# Side-chain replacements in a minibinder against UPF0738 protein EM808_03440

A tyrosine on a β-strand, ringed by binder side chains, is the landmark of this site on UPF0738 protein EM808_03440 from Bacillaceae. The binder is a helical miniprotein of 69 residues that lies across the target's strands and neighbouring helices. All structures and shifts in binding described here come from computation, not experiment.

Target sequence: MTEKLQILNAEIAETKVILKVDESYPVSQLTPKGQILVDSDSFAFIYIAEKEDEYIYIVLHKDIWPSIKEGLAANLKLYISNGNDNLELIDWKEEMEYLIDNIEGNGNYGEEMEQAVTSVFSK

Starting binder: SGPIANAFNETFAILKKEMEKKLTPEKVEYYTKAHNKDIALLEEAEGKDAELVVQLVERGLFKIRNALQ

Co-folded model of the target and the binder:
Amino acid sequence: MTEKLQILNAEIAETKVILKVDESYPVSQLTPKGQILVDSDSFAFIYIAEKEDEYIYIVLHKDIWPSIKEGLAANLKLYISNGNDNLELIDWKEEMEYLIDNIEGNGNYGEEMEQAVTSVFSK
Amino acid sequence: SGPIANAFNETFAILKKEMEKKLTPEKVEYYTKAHNKDIALLEEAEGKDAELVVQLVERGLFKIRNALQ
Repeated sequence: MTEKLQILNAEIAETKVILKVDESYPVSQLTPKGQILVDSDSFAFIYIAEKEDEYIYIVLHKDIWPSIKEGLAANLKLYISNGNDNLELIDWKEEMEYLIDNIEGNGNYGEEMEQAVTSVFSK
Repeated sequence: SGPIANAFNETFAILKKEMEKKLTPEKVEYYTKAHNKDIALLEEAEGKDAELVVQLVERGLFKIRNALQ
């Protein structure tokens, strides 16, 4: 099964959105791939990274979506951090903006996911 | 490249011709760049992570459908 990396919390630090992960996670071994997928059953967006020839699914659960919305509105860069190493999640704004627009009014993602996304990200 | 990536590229090439009839050059370039990025990851993932391959194909088809509506 593909490895999932859970986000512990999110914070805004001046010009960055910082997604905190476990301090022991080897963030410096990750390569960001710049694609975001949808996991409707988990109410999550999934940012794709790679570690040692395996894909890592970085889980952006709806609990952190308010911070994601703020970062989109302020055009901030997005990072994951274990406290020692940071990794920029490249292309995240373009990917998220496309997904938000594509999900609104789209039954393919499921009614509950559509409503959750619209509730947080709609203007 | 693998057979799924090839089929997806062929499908996109056909639908790109329809996009050129309906969309501005800037929008066609946007979807072409998005497709090329997705295909690069799909080529890496083919034979490695079947779930990721399916997700990339599905999101590409949703992008094309939205572009042509």

That tyrosine is target Y55. Each trial makes one replacement in the parent, meaning the best design so far, and is compared with it.

## Trial 1: K37H

Binder K37, in helix 2, forms salt bridges with target D91 and E95 and hydrogen bonds with G34 and Q35. What happens with histidine here?

Result: The variant ranks about level with the parent, which is kept. The binder adopts a different pose, with H37 touching and hydrogen bonding to target Y55. The new arrangement may offset the lost salt bridges.

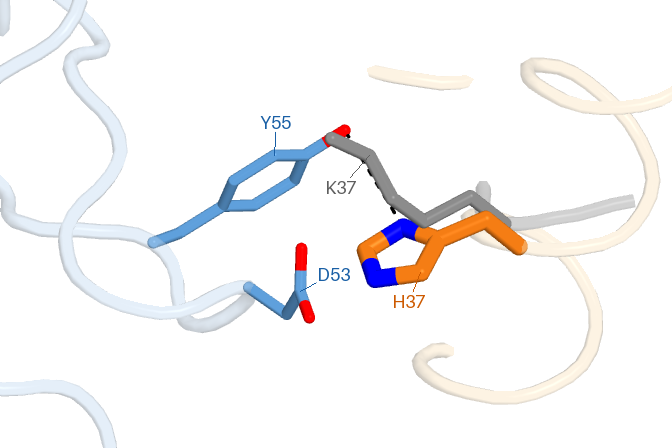
K37H near target D53 and Y55, with the parent laid onto the new pose (old side chain gray, new one orange, target residues blue). Each close-up shows one of several predicted models, with close polar atoms joined by dashes; the text counts only contacts that most of the models share.

## Trial 2: D38Y

Binder D38, in helix 2, only grazes target Q35. How does a tyrosine fare?

Result: It ranks lower, and D38 stays. The variant has no reliable modelled placement, so contacts cannot explain the loss, though the ring may be too bulky here.

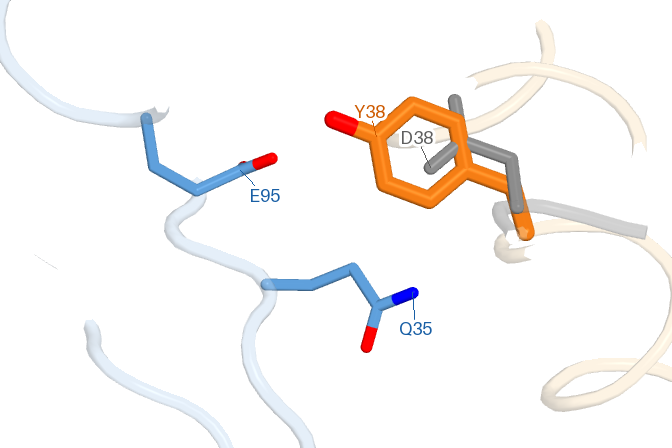
D38Y laid onto the parent's pose, with target Q35 and E95.

## Trial 3: D49Y

Binder D49, in the loop between helices 2 and 3, hydrogen bonds to target T2 and rests against Y55. What does tyrosine do in its place?

Result: The replacement is predicted to impair binding greatly and is dropped. The binding pose becomes uncertain. A short polar side chain probably fits beside target T2 where a large ring cannot.

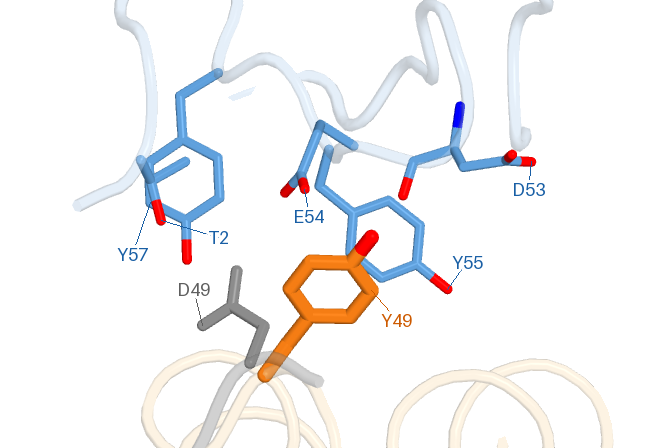
D49Y with target T2, D53, E54, Y55 and Y57.

## Trial 4: K37E

Binder K37 pairs its positive charge with target D91 and E95. What follows when glutamate reverses that charge?

Result: The variant is inferior by the score, and K37 remains. No dependable pose emerges. Since histidine is tolerated, repulsion from the two target acids is a likelier cause than the loss of lysine alone.

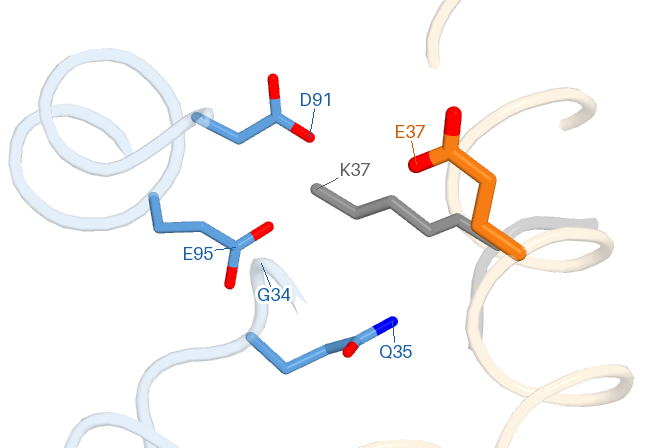
K37E laid onto the parent's pose, with target G34, Q35, D91 and E95.

## Trial 5: Q55M

Binder Q55, in helix 3, lies against L37 on a target strand. How does methionine, similar in length but nonpolar, compare?

Result: Q55M is expected to enhance affinity and is carried forward. M55 keeps the contact with target L37 and also reaches Y57. Binder L56 and R59 now meet target L37 too, and binder D38 hydrogen bonds to target Q35. This hydrophobic patch probably suits a thioether better than an amide, which is costly to remove from water.

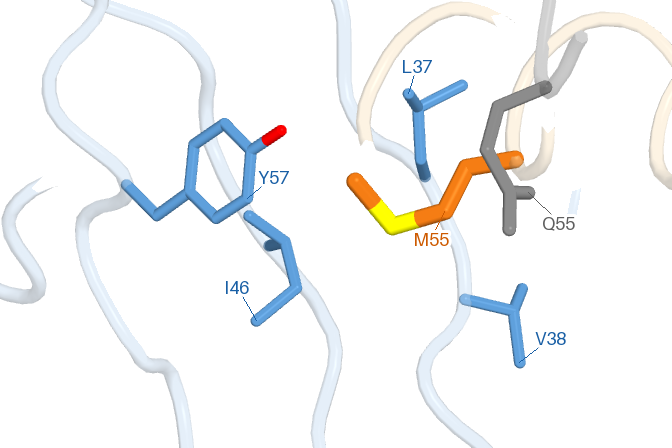
Q55M with target L37, V38, I46 and Y57.

## Trial 6: Y30S

Binder Y30, in helix 2, leans on Y98 of a target helix. What is the effect of shortening it to serine?

Result: The variant is predicted to bind more weakly, so Y30 is retained. S30 makes no lasting contact, and binder A45 loses touch with target Y55. Serine seems too short to replace the contact between the two aromatic side chains.

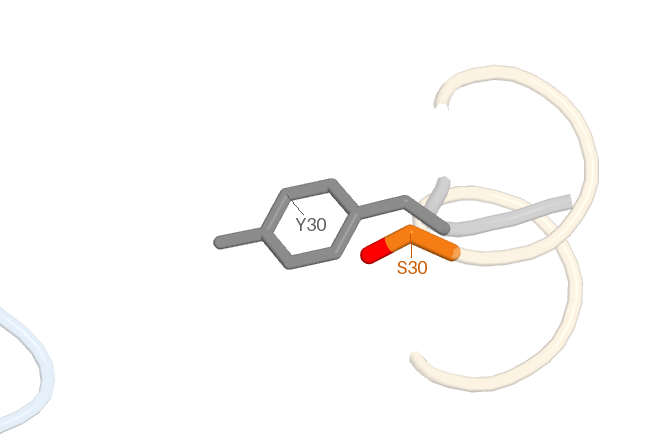
Y30S, with the parent laid onto the new pose and no target residue near enough to draw.

## Trial 7: L56M

Binder L56, in helix 3, touches target L37. How does an unbranched methionine perform here?

Result: It ranks far lower and is set aside. The binder cannot be placed with confidence. Both residues are hydrophobic, so shape probably matters, with a compact, branched side chain preferred to a long, flexible one.

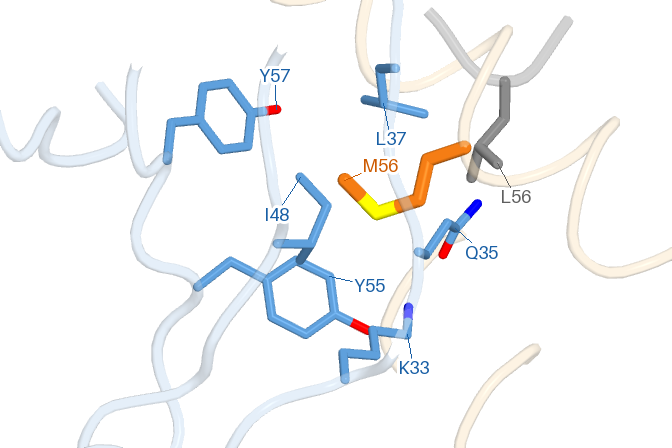
L56M with target K33, Q35, L37, I48, Y55 and Y57.

## Trial 8: L41Y

Binder L41, in helix 2, sits against target Q35 and Y55. What comes of enlarging it to tyrosine?

Result: A large reduction in affinity is expected, and L41 stays. The pose changes, with Y41 touching target Y55 and hydrogen bonding to its backbone and to E54. The ring may not fit the leucine's space, and the new bonds apparently fail to make up for the shift.

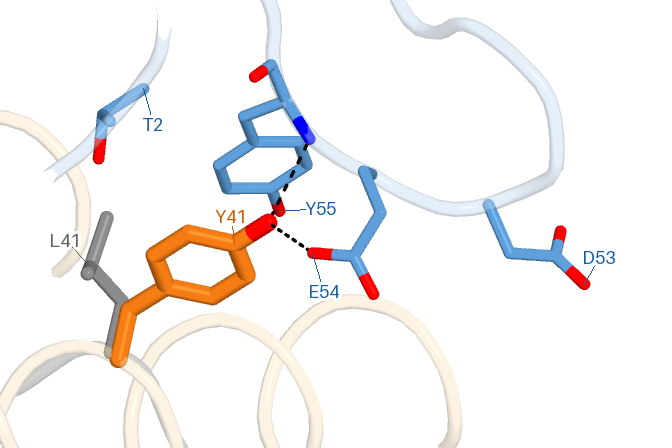
L41Y with target T2, D53, E54 and Y55, the parent laid onto the new pose.

## Trial 9: M55I

Binder M55 spans target L37 and Y57. How does isoleucine rank at this position?

Result: It is far inferior by the score, so the parent keeps M55. The model settles on no trustworthy pose. Glutamine and methionine are both long and unbranched near the backbone, whereas β-branched isoleucine may lack reach or crowd its neighbours.

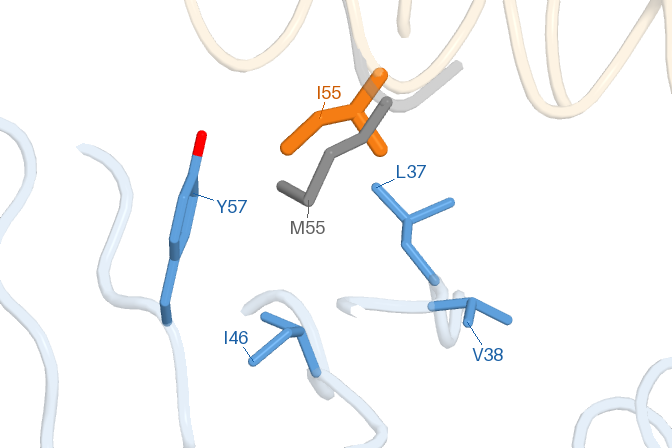
M55I with target L37, V38, I46 and Y57.

## Trial 10: L56I

Binder L56 contacts target L37. What happens when isoleucine moves the branch one carbon closer to the backbone?

Result: L56I is predicted to improve binding and joins Q55M in the parent. I56 still touches target L37, while binder M55 gains target I46 and binder L52 gains target Y57. In exchange, binder K48 loses its salt bridge to target E50, binder N66 loses its hydrogen bond to target N102, and binder E51 nears the like-charged target D39. Unlike methionine at position 56, isoleucine may seat helix 3 more snugly on the strands.

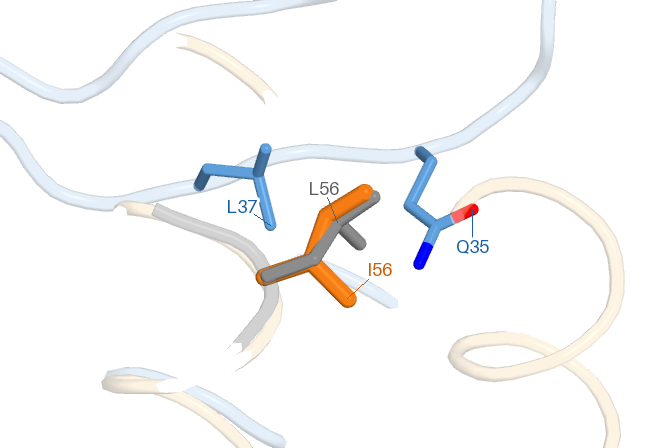
L56I with target Q35 and L37.

## Trial 11: L52F

Binder L52, in helix 3, nestles among target I48, Y55 and Y57, and its backbone hydrogen bonds to Y57. What does phenylalanine do here?

Result: The variant is predicted to bind far more weakly, and L52 is kept. Its position on the target is unresolved. The hollow probably has room for leucine but not for a rigid ring.

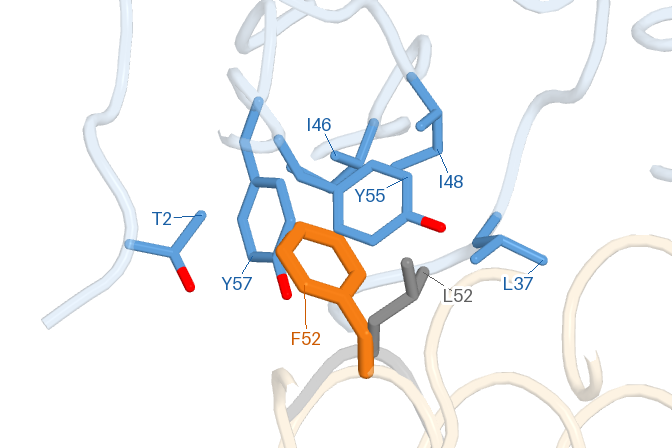
L52F laid onto the parent's pose, with target T2, L37, I46, I48, Y55 and Y57.

## Trial 12: K63A

Binder K63, in helix 3, lies along target Y98. What is the effect of trimming it to alanine?

Result: The variant ranks far higher and becomes the parent. A63 touches target N102, and binder Y30 and Y31 both gain hydrogen bonds to that asparagine. The long lysine may have kept these tyrosines from their partner, so the benefit is likely to be largely indirect.

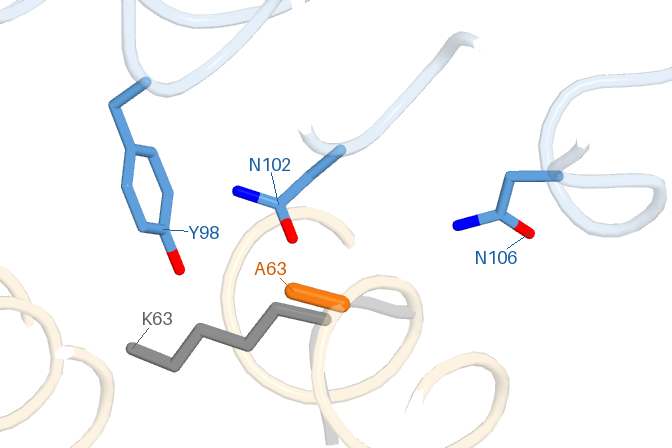
K63A with target Y98, N102 and N106.

## Trial 13: R59V

Binder R59, in helix 3, forms a salt bridge with target E95, hydrogen bonds to the I36 backbone and touches L37, Y98 and L99. How does valine compare?

Result: R59V is expected to reduce affinity sharply and is not adopted. No convincing pose is found. Valine presumably cannot reach between the target's strand and helix, and its side chain offers neither charge nor hydrogen bonds.

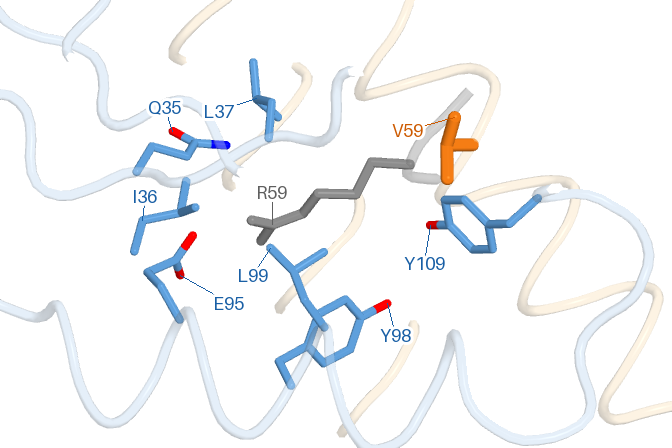
R59V laid onto the parent's pose, with target residues including I36, L37, E95, Y98 and L99.

## Trial 14: Y31T

Binder Y31, in helix 2, hydrogen bonds to target N102. What happens with threonine, which carries its hydroxyl on a shorter side chain?

Result: Y31T is predicted to impair binding, so Y31 stays. T31 has no stable target contact, and binder Y30 loses its hydrogen bonds to target D101 and N102. The ring of Y31 probably both extends its own hydroxyl to the target and helps position its neighbour.

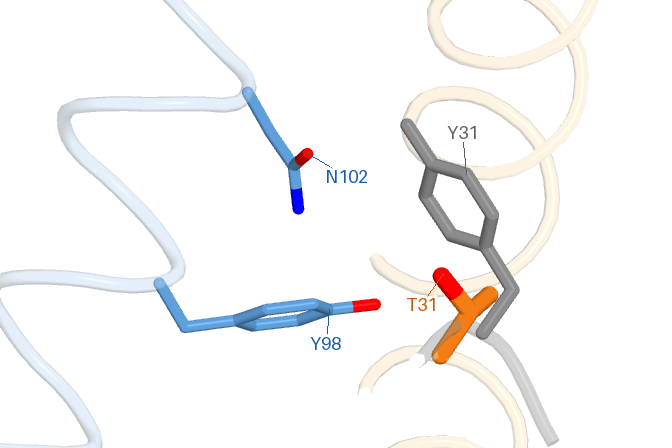
Y31T with target Y98 and N102.

## Trial 15: E44K

Binder E44, in helix 2, forms a salt bridge with target K33 and a hydrogen bond with Y55, and also sits near the acidic E50. How does lysine fare among these mixed charges?

Result: By the score it is far inferior, and E44 remains. The pose is too uncertain to read contacts from. Losing the glutamate's bonds and facing target K33 with a like charge probably outweighs any attraction to E50.

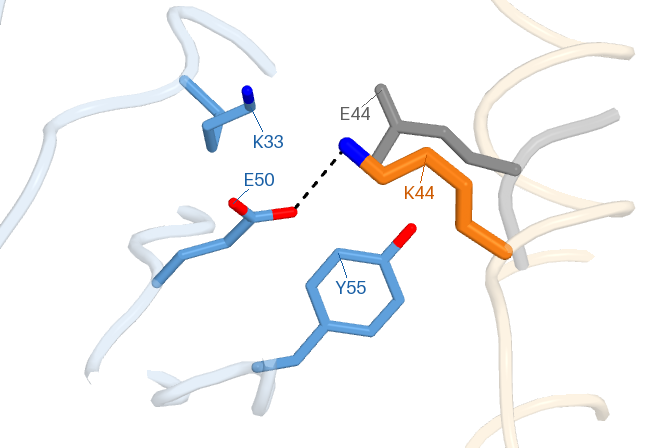
E44K with target K33, E50 and Y55.

## Trial 16: L41G

Binder L41 contacts target Q35 and Y55. What follows when glycine removes the side chain?

Result: The variant ranks far lower, leaving the parent unchanged. It has no well-defined pose. Glycine probably leaves a gap and loosens helix 2. Together with L41Y, this suggests that the position needs a side chain of about leucine's size.

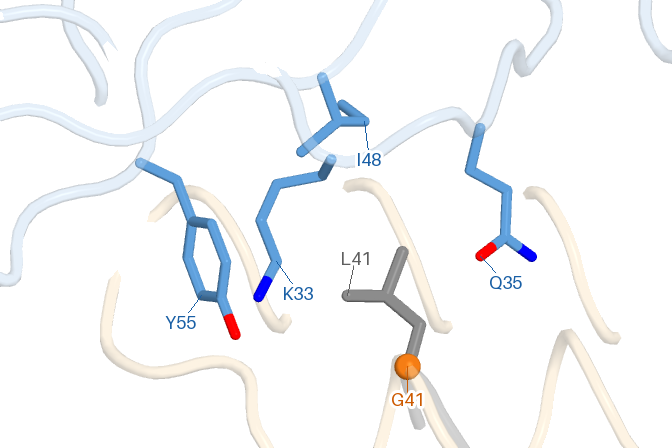
L41G laid onto the parent's pose, with target K33, Q35, I48 and Y55.

## The final design: Q55M, L56I and K63A

The best design of the series carries these three replacements. It is far superior to the start by the score, and its interface is predicted with confidence.

Final binder: SGPIANAFNETFAILKKEMEKKLTPEKVEYYTKAHNKDIALLEEAEGKDAELVVMIVERGLFAIRNALQ

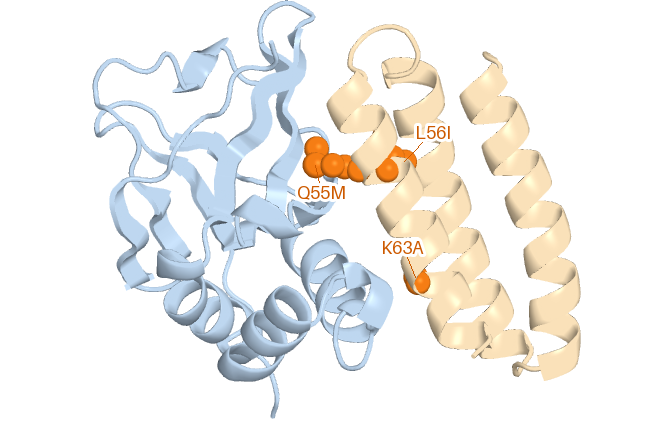
The whole final complex, with the target pale blue, the binder pale orange and the side chains from Q55M, L56I and K63A as orange spheres.

## What this target wants from a binder

On the target's strands, the predictions favor closely fitted aliphatic side chains. Binder L41 and L52 flank target Y55, a flexible M55 covers target L37, I46 and Y57, and a compact I56 meets target L37. Preferences are local: methionine outranks isoleucine at binder position 55, and the order reverses at 56.

Around this core, they favor matched polar groups: binder E44 facing target K33, binder D49 beside target T2, and binder R59 linking target E95 to the I36 backbone. Binder K37 complements target D91 and E95, although histidine ranks similarly in another pose. Near target Y98 and N102, they favor tyrosines at binder positions 30 and 31, with a small alanine at 63.

On the binder, the predictions argue against aromatic rings at 38, 41, 49 and 52, reversed charges at 37 and 44, and much smaller side chains at 30, 31, 41 and 59.